Fitting a minibinder to a DUF2249 domain

A surface that mixes charged and nonpolar groups poses a chemical problem: a binder must cover the nonpolar parts while finding partners for the polar groups it takes away from water. The site considered here, on a DUF2249 domain-containing protein from Zoogloeaceae, sets basic residues, histidines, aspartates and glutamines around an exposed leucine and proline. The binder is a helical protein of 75 residues. Every structure and binding outcome below is computed, not measured.

Target sequence: MEETAMFDTAVHSFDARGVAKRFRHAAIFGALEALSDGETMRFVNDHDPLPLLDQIQQRYGRQVGIAYVAREPGNIVIDFSVQVSEAAAGTAAAGTAAGSCGGGNGCGCSGG

Starting binder: SPVEAVYRALAPDFSGDPYQARIMAALTREDLAEILRKSGNRAAALRVLRRVFERAGIDDDFELEPYFNYIVRKA

Modelled complex:
Amino acid sequence: MEETAMFDTAVHSFDARGVAKRFRHAAIFGALEALSDGETMRFVNDHDPLPLLDQIQQRYGRQVGIAYVAREPGNIVIDFSVQVSEAAAGTAAAGTAAGSCGGGNGCGCSGG
Amino acid sequence: SPVEAVYRALAPDFSGDPYQARIMAALTREDLAEILRKSGNRAAALRVLRRVFERAGIDDDFELEPYFNYIVRKA
């Protein structure tokens, strides 16, 4: 994690096997809610968590993408990707704050 | 029958993972019918599912409700 990939994807590992079963569901959803748009939770579990995936789809729909990275007995790895596609779609990533930002003379960030 | 249709829908979902395969192997059609019949009485349905988990050797009470919801959605 210290070494950022040149493409800069924010992937945060969450190994559910180390979380007490009583807290596991709350911790998983709490971690998902803590992520910003564009971030990914790489979830690790010892078994295929079909009910969890169903719950996530029901609660978040298209705002959370679900993709298996590994689907082997004893080693289930799933990426939950936060994608708030419409509300955030319009702007912040369109360019640097400098290029098309307003805020002063033409492109305020550049000064000139 | 409706119960058989749900039972057959669950089998491929649960067959790929040893944990879920144990649940599937312990799930009788009679238990499934009772779970579905009692789906509007969650406490009663969860007691039936708990017996299935016990037969499967699974001691995960916190998974009962997620699996109940999953099963009911297949109906």

Each variant is built on the running best and compared with it, beginning with the starting design.

1. The F14I+G16A+Y19L+E63Y variant is predicted to lose much of its affinity for the target. In the starting binder, Phe14 rests against target Leu50, Tyr19 lies against target His47, Glu63 grazes that same histidine, and Gly16 has no steady partner. The variant cannot be placed reliably on the target. Losing two aromatic rings from the interface is a plausible cause, but the four edits cannot be separated.

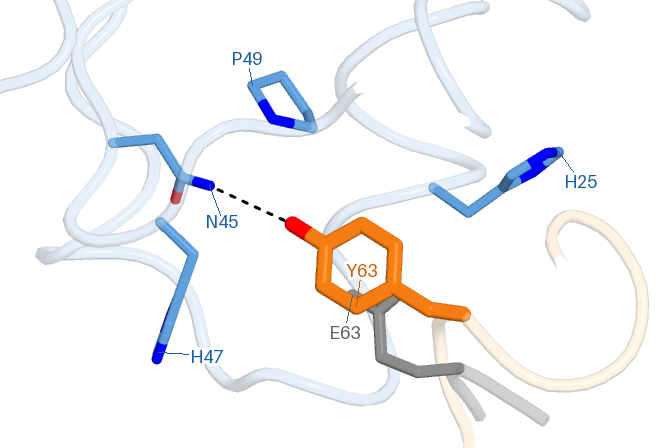
E63Y near target His25, Asn45, His47 and Pro49, with the old side chain gray, the new one orange and target residues blue. Throughout, dashed lines are the polar contacts of just the one model drawn; some don't hold up in repeat predictions, and the text doesn't count them.

2. Q20N+P66L leaves the binder a far stronger one in the prediction. Gln20 lay against target Leu50, whereas the shorter Asn20 hydrogen-bonds to the backbone of target Asp48. In helix 5, Pro66 touched only target Pro51; Leu66 also reaches His25, Leu52 and Gln55. Binder Phe62 now meets target His25, and binder Glu63 hydrogen-bonds to target His47. The added polar bonds and broader packing may both contribute. Both edits are carried forward in the new running best.

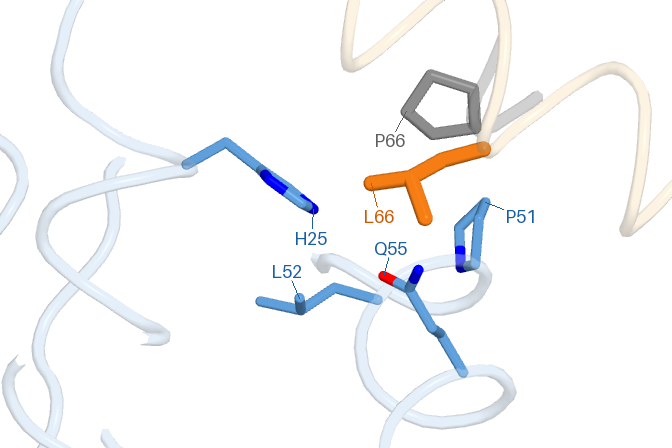
P66L beside target His25, Pro51, Leu52 and Gln55.

3. Against the target, the V6I+Y19L+N20S+F62E variant is predicted to perform far worse than the running best. No dependable bound arrangement emerges. Binder Val6 has no steady target contact, but the other edits remove the ring against target His47, the amide bonded to Asp48 and the ring against His25. Serine may be too short to stand in for asparagine.

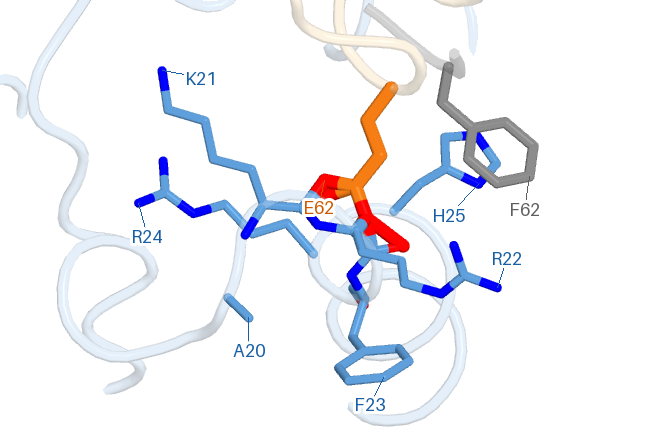
F62E near target Lys21, Arg22, Arg24 and His25.

4. Carrying S1G+Y19E+F62D+L64I, the binder forms a modelled interaction that is far weaker than that of the running best. Its Glu19 stays against target His47 and makes a salt bridge with Lys21. Asp62 trades target His25 for Lys21 and Arg22, bonding to the latter's backbone, while binder Glu63 engages target Lys21 and His25. Positions 1 and 64 remain out of contact. The charges look complementary, but perhaps cannot repay the loss of two rings and the cost of stripping water from carboxylates.

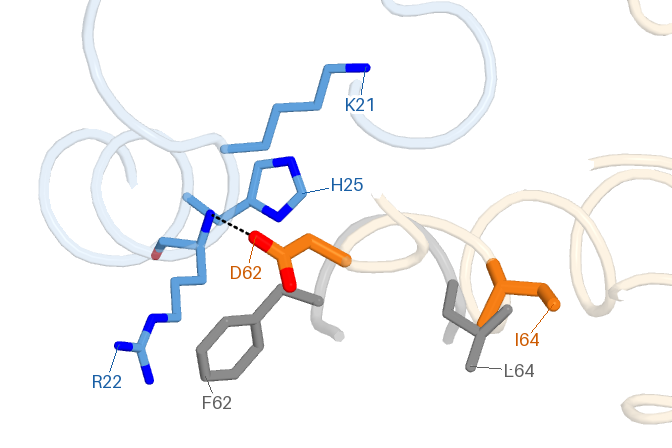
F62D and L64I, shown with target Lys21, Arg22 and His25.

5. Introduce D60Q+Y70V and what you get is a steep decline in predicted binding. Binder Tyr70 spans target Leu50, Pro51 and Asp54, but the small valine reaches only Pro51. Gln60 makes fuller contact with target Lys21 than Asp60 did, though without a complementary charge. Binder Asn20 and Phe62 pick up some packing, while Glu63 loses its bond to target His47 and Leu66 leaves target Leu52. Reduced coverage of the nonpolar patch probably contributes to the decline.

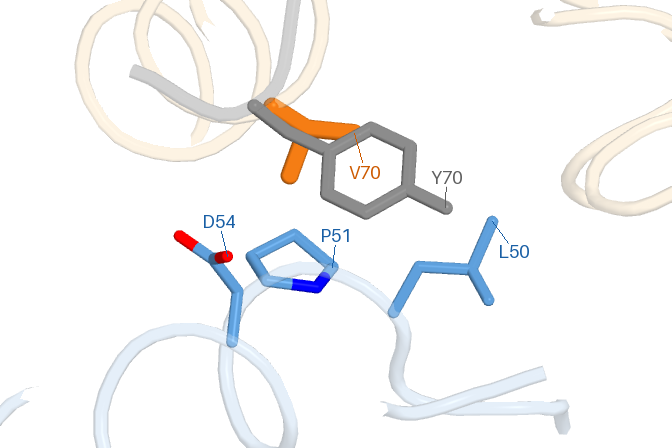
Y70V beside target Leu50, Pro51 and Asp54.

6. Seemingly, the D17G+N20S+E63L+R73E variant's predicted affinity is far lower than that of the running best. Its position on the target is uncertain. All four original residues make polar bonds to the target: Asp17 and Asn20 to the Asp48 backbone, Glu63 to His47, and Arg73 to Asp54 and Gln58. A glutamate at binder position 73 would also be expected to repel target Asp54.

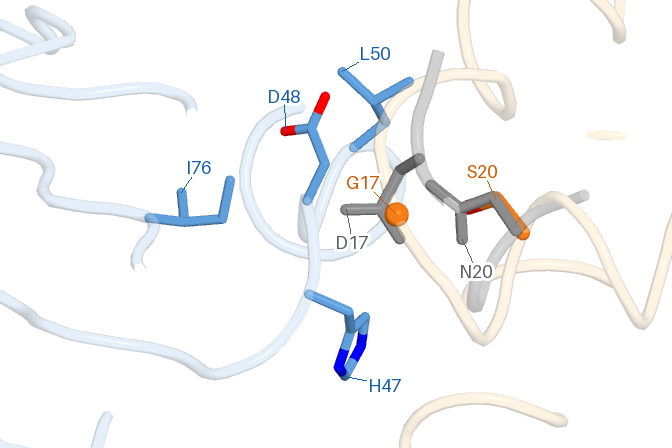
D17G and N20S, laid onto the earlier design's pose, near target His47, Asp48, Leu50 and Ile76.

7. The Y19T+Y70L variant is expected to lose a great deal of affinity. The modelling settles on no clear complex. One binder tyrosine lay against target His47 and the other across Leu50, Pro51 and Asp54. Threonine keeps a hydroxyl and leucine keeps nonpolar character, but neither offers a broad, flat face, which may be what these surfaces need.

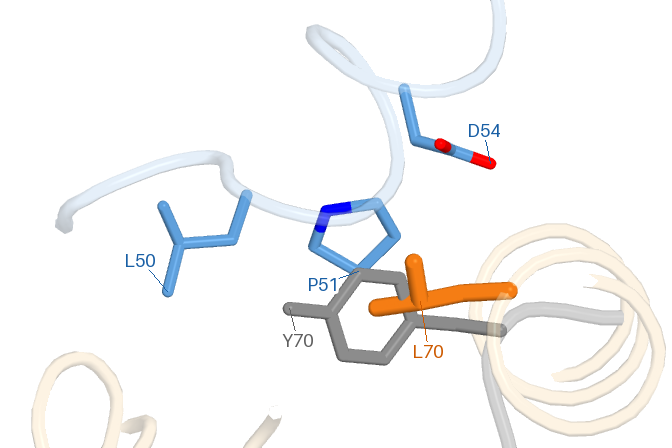
Y70L near target Leu50, Pro51 and Asp54.

8. F62E+Y70Q leaves the binder much weaker by prediction. Again there is no trustworthy placement from which to read new contacts. Flexible polar side chains replace the binder's rings at target His25 and the Leu50–Pro51 patch, presumably giving up the benefit of burying nonpolar surface.

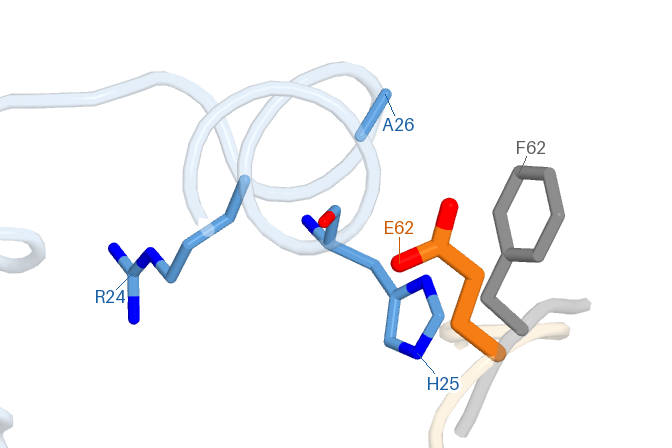
F62E, laid onto the earlier design's pose, near target Arg24, His25 and Ala26.

9. Against the target, the Y70F+R73Q variant performs worse than the running best in the computation. Phe70 keeps the tyrosine's contacts with target Leu50, Pro51 and Asp54, and binder Asp13 and Phe14 gain contact with Leu50. Gln73 still hydrogen-bonds to target Gln58, but lacks the arginine's packing there and its salt bridge with Asp54. The lost charge pair is the likelier explanation, although the missing hydroxyl may also matter.

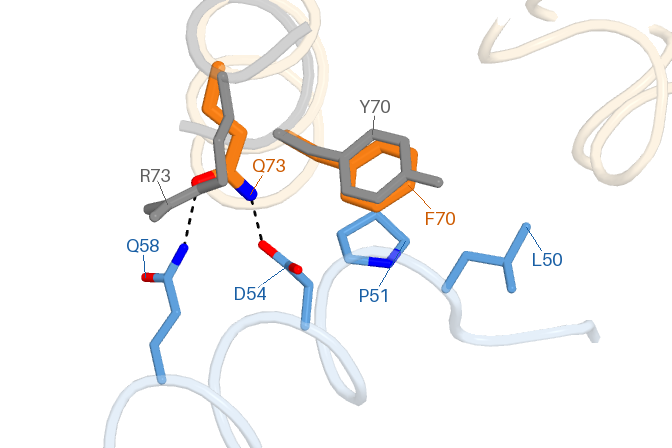
Y70F and R73Q beside target Leu50, Pro51, Asp54 and Gln58.

10. Carrying N20V+R73P, the binder forms a predicted interaction far weaker than that of the running best. No convincing bound structure is found. Valine's side chain cannot hydrogen-bond to the target's Asp48 backbone, and proline cannot replace arginine's bonds to target Asp54 and Gln58. Proline may also distort the end of binder helix 5.

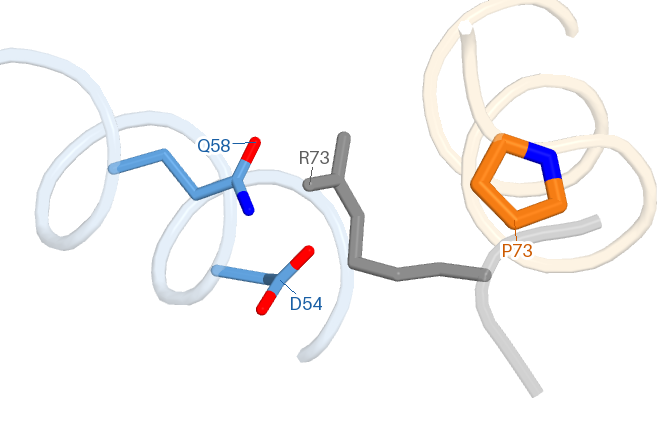
R73P, laid onto the earlier design's pose, near target Asp54 and Gln58.

11. Introduce Y19L+D31E+R51K+L66D and the result is a sharp fall in computed binding. Binder positions 31 and 51 make no steady target contact before or after. Leu19 still touches target His47, now without an aromatic face. Asp66 exchanges the leucine's packing against target His25, Pro51, Leu52 and Gln55 for a hydrogen bond to Gln55, and binder Phe62 loses target His25. This variant alone cannot show which change is costly.

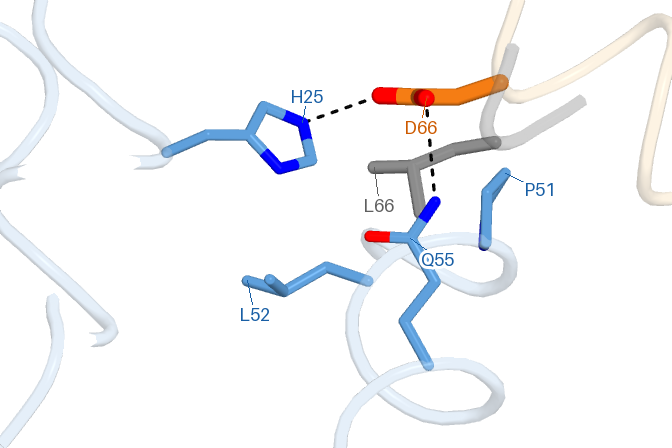
L66D beside target His25, Pro51, Leu52 and Gln55.

12. The Y19F+E63D variant's modelled affinity, compared with that of the running best, appears lower. Phe19 preserves the ring contact with target His47. Asp63, one methylene shorter than glutamate, loses the hydrogen bond to that histidine and only brushes it and target Lys21. Reach therefore seems to matter as well as charge, though a role for the Tyr19 hydroxyl is not excluded.

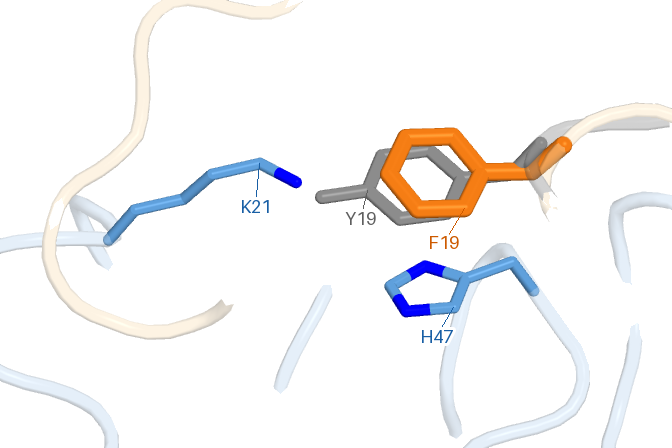
Y19F near target Lys21 and His47.

13. The N41D+F62Y+N69E+A75Q variant is predicted to gain affinity for the target. Where Phe62 met target His25, Tyr62 lies against Lys21 and Arg22, and binder Asp60 gains a salt bridge with Lys21. Glu69 just brushes target Gln55, while positions 41 and 75 stay out of contact. An aromatic ring suits the long aliphatic stems of basic residues, so the rearranged loop plausibly explains the gain, although no edit is isolated. All four pass into the new running best.

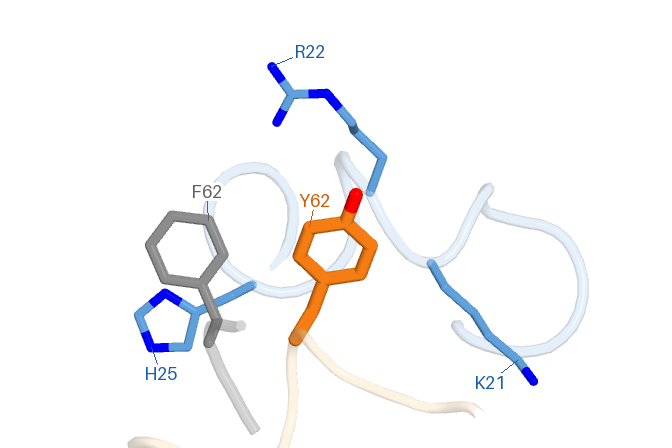
F62Y beside target Lys21, Arg22 and His25.

14. D59E+Y62W+L66I+R73Y leaves the binder far weaker in the model. Trp62 keeps target Lys21, gives up Arg22 and adds Arg24, His25 and Ile28. Ile66 adds target Pro51 and Leu52 to the leucine's contacts with His25 and Gln55. However, Glu59 loses the aspartate's faint touch on target Lys21, and Tyr73 finds no steady partner where arginine engaged target Asp54 and Gln58. Wider packing apparently does not make up for that lost salt bridge, or the bulkier ring may itself fit poorly.

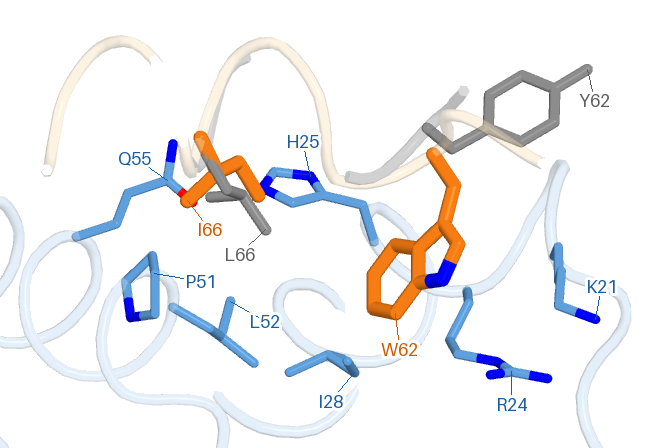
L66I and Y62W among target Lys21, Arg24, His25, Ile28, Pro51, Leu52 and Gln55.

15. Against the target, the D13E+L66D variant is predicted to perform better than the running best. Glu13, like the aspartate before it, only grazes target Leu50, while binder Phe14 gains contact there. Asp66 replaces packing against target His25 and Gln55 with a hydrogen bond to Gln55. Binder Asp60 loses its packing against target Lys21 but keeps the salt bridge. L66D also appeared in variant 11, so the different outcome probably reflects its company, which here includes Tyr19 and Tyr62. Both edits are carried forward.

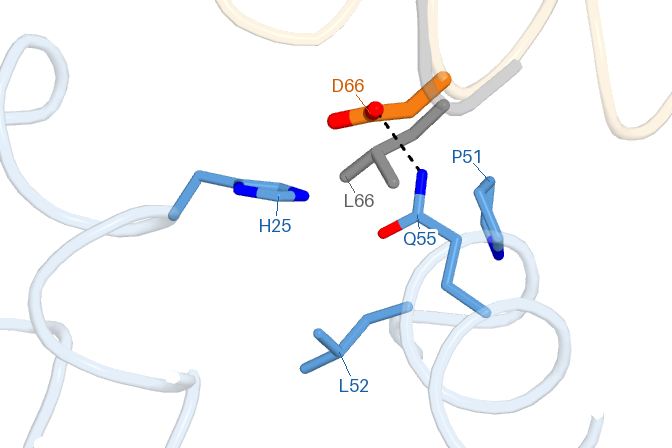
L66D near target His25, Pro51, Leu52 and Gln55.

16. Carrying D17L+D60Q, the binder is expected to interact far more weakly than the running best does. The complex cannot be modelled with confidence. Binder Asp17 sat against target His47 and Asp48 and bonded to the Asp48 backbone, a bond that leucine's side chain cannot make. Neutral Gln60 cannot form a salt bridge with target Lys21. Either loss could be responsible.

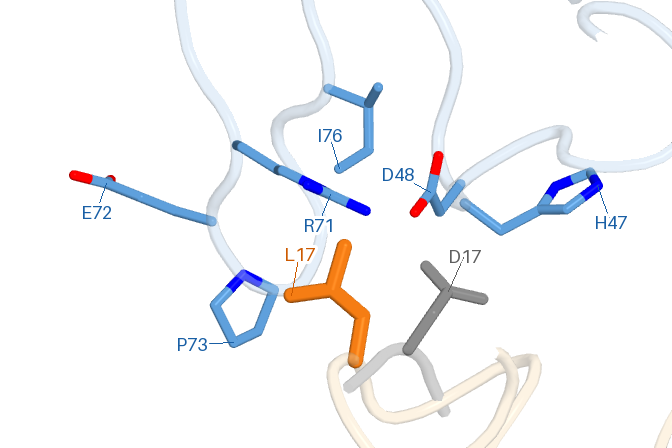
D17L near target His47, Asp48, Pro73 and Ile76.

The best design overall is variant 15, which differs from the start by D13E+Q20N+N41D+F62Y+P66D+N69E+A75Q. It has a confidently modelled interface and is predicted to bind far better than the starting design.

Final binder: SPVEAVYRALAPEFSGDPYNARIMAALTREDLAEILRKSGDRAAALRVLRRVFERAGIDDDYELEDYFEYIVRKQ

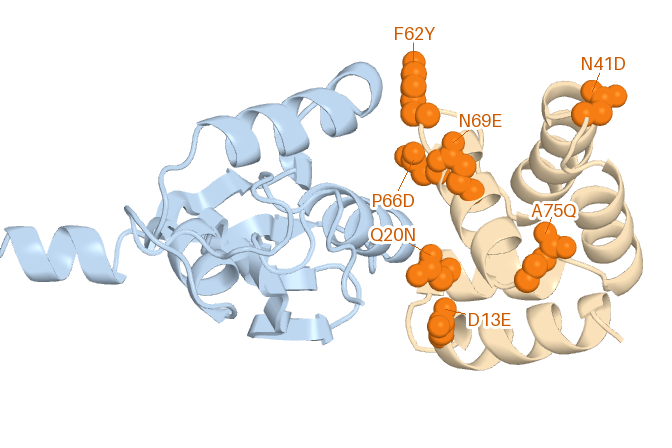
The final complex, with the target pale blue, the binder pale orange and the side chains that differ from the start as orange spheres.

Because every variant combines edits, the preferences of single positions are inferences. The predictions favor aromatic rings at binder positions 19, 62 and 70, with tyrosines against target His47, Lys21–Arg22 and Leu50–Pro51–Asp54, respectively. Binder Phe14, Pro18 and Tyr67 complete the packing at target Leu50, Pro73 and Pro51.

Around these rings, the predictions favor polar groups of the right length and charge. Binder Asp17 and Asn20 bond to the target's Asp48 backbone, Glu63 reaches His47, Asp60 pairs with Lys21, and Arg73 engages Asp54 and Gln58. Position 66 can take either a leucine that packs or, in the final setting, an aspartate that bonds to target Gln55. The changes to avoid, on these predictions, are replacing the rings with aliphatic or charged side chains, shortening binder Glu63, and removing the backbone hydrogen bonds or the salt bridges at either end of the site.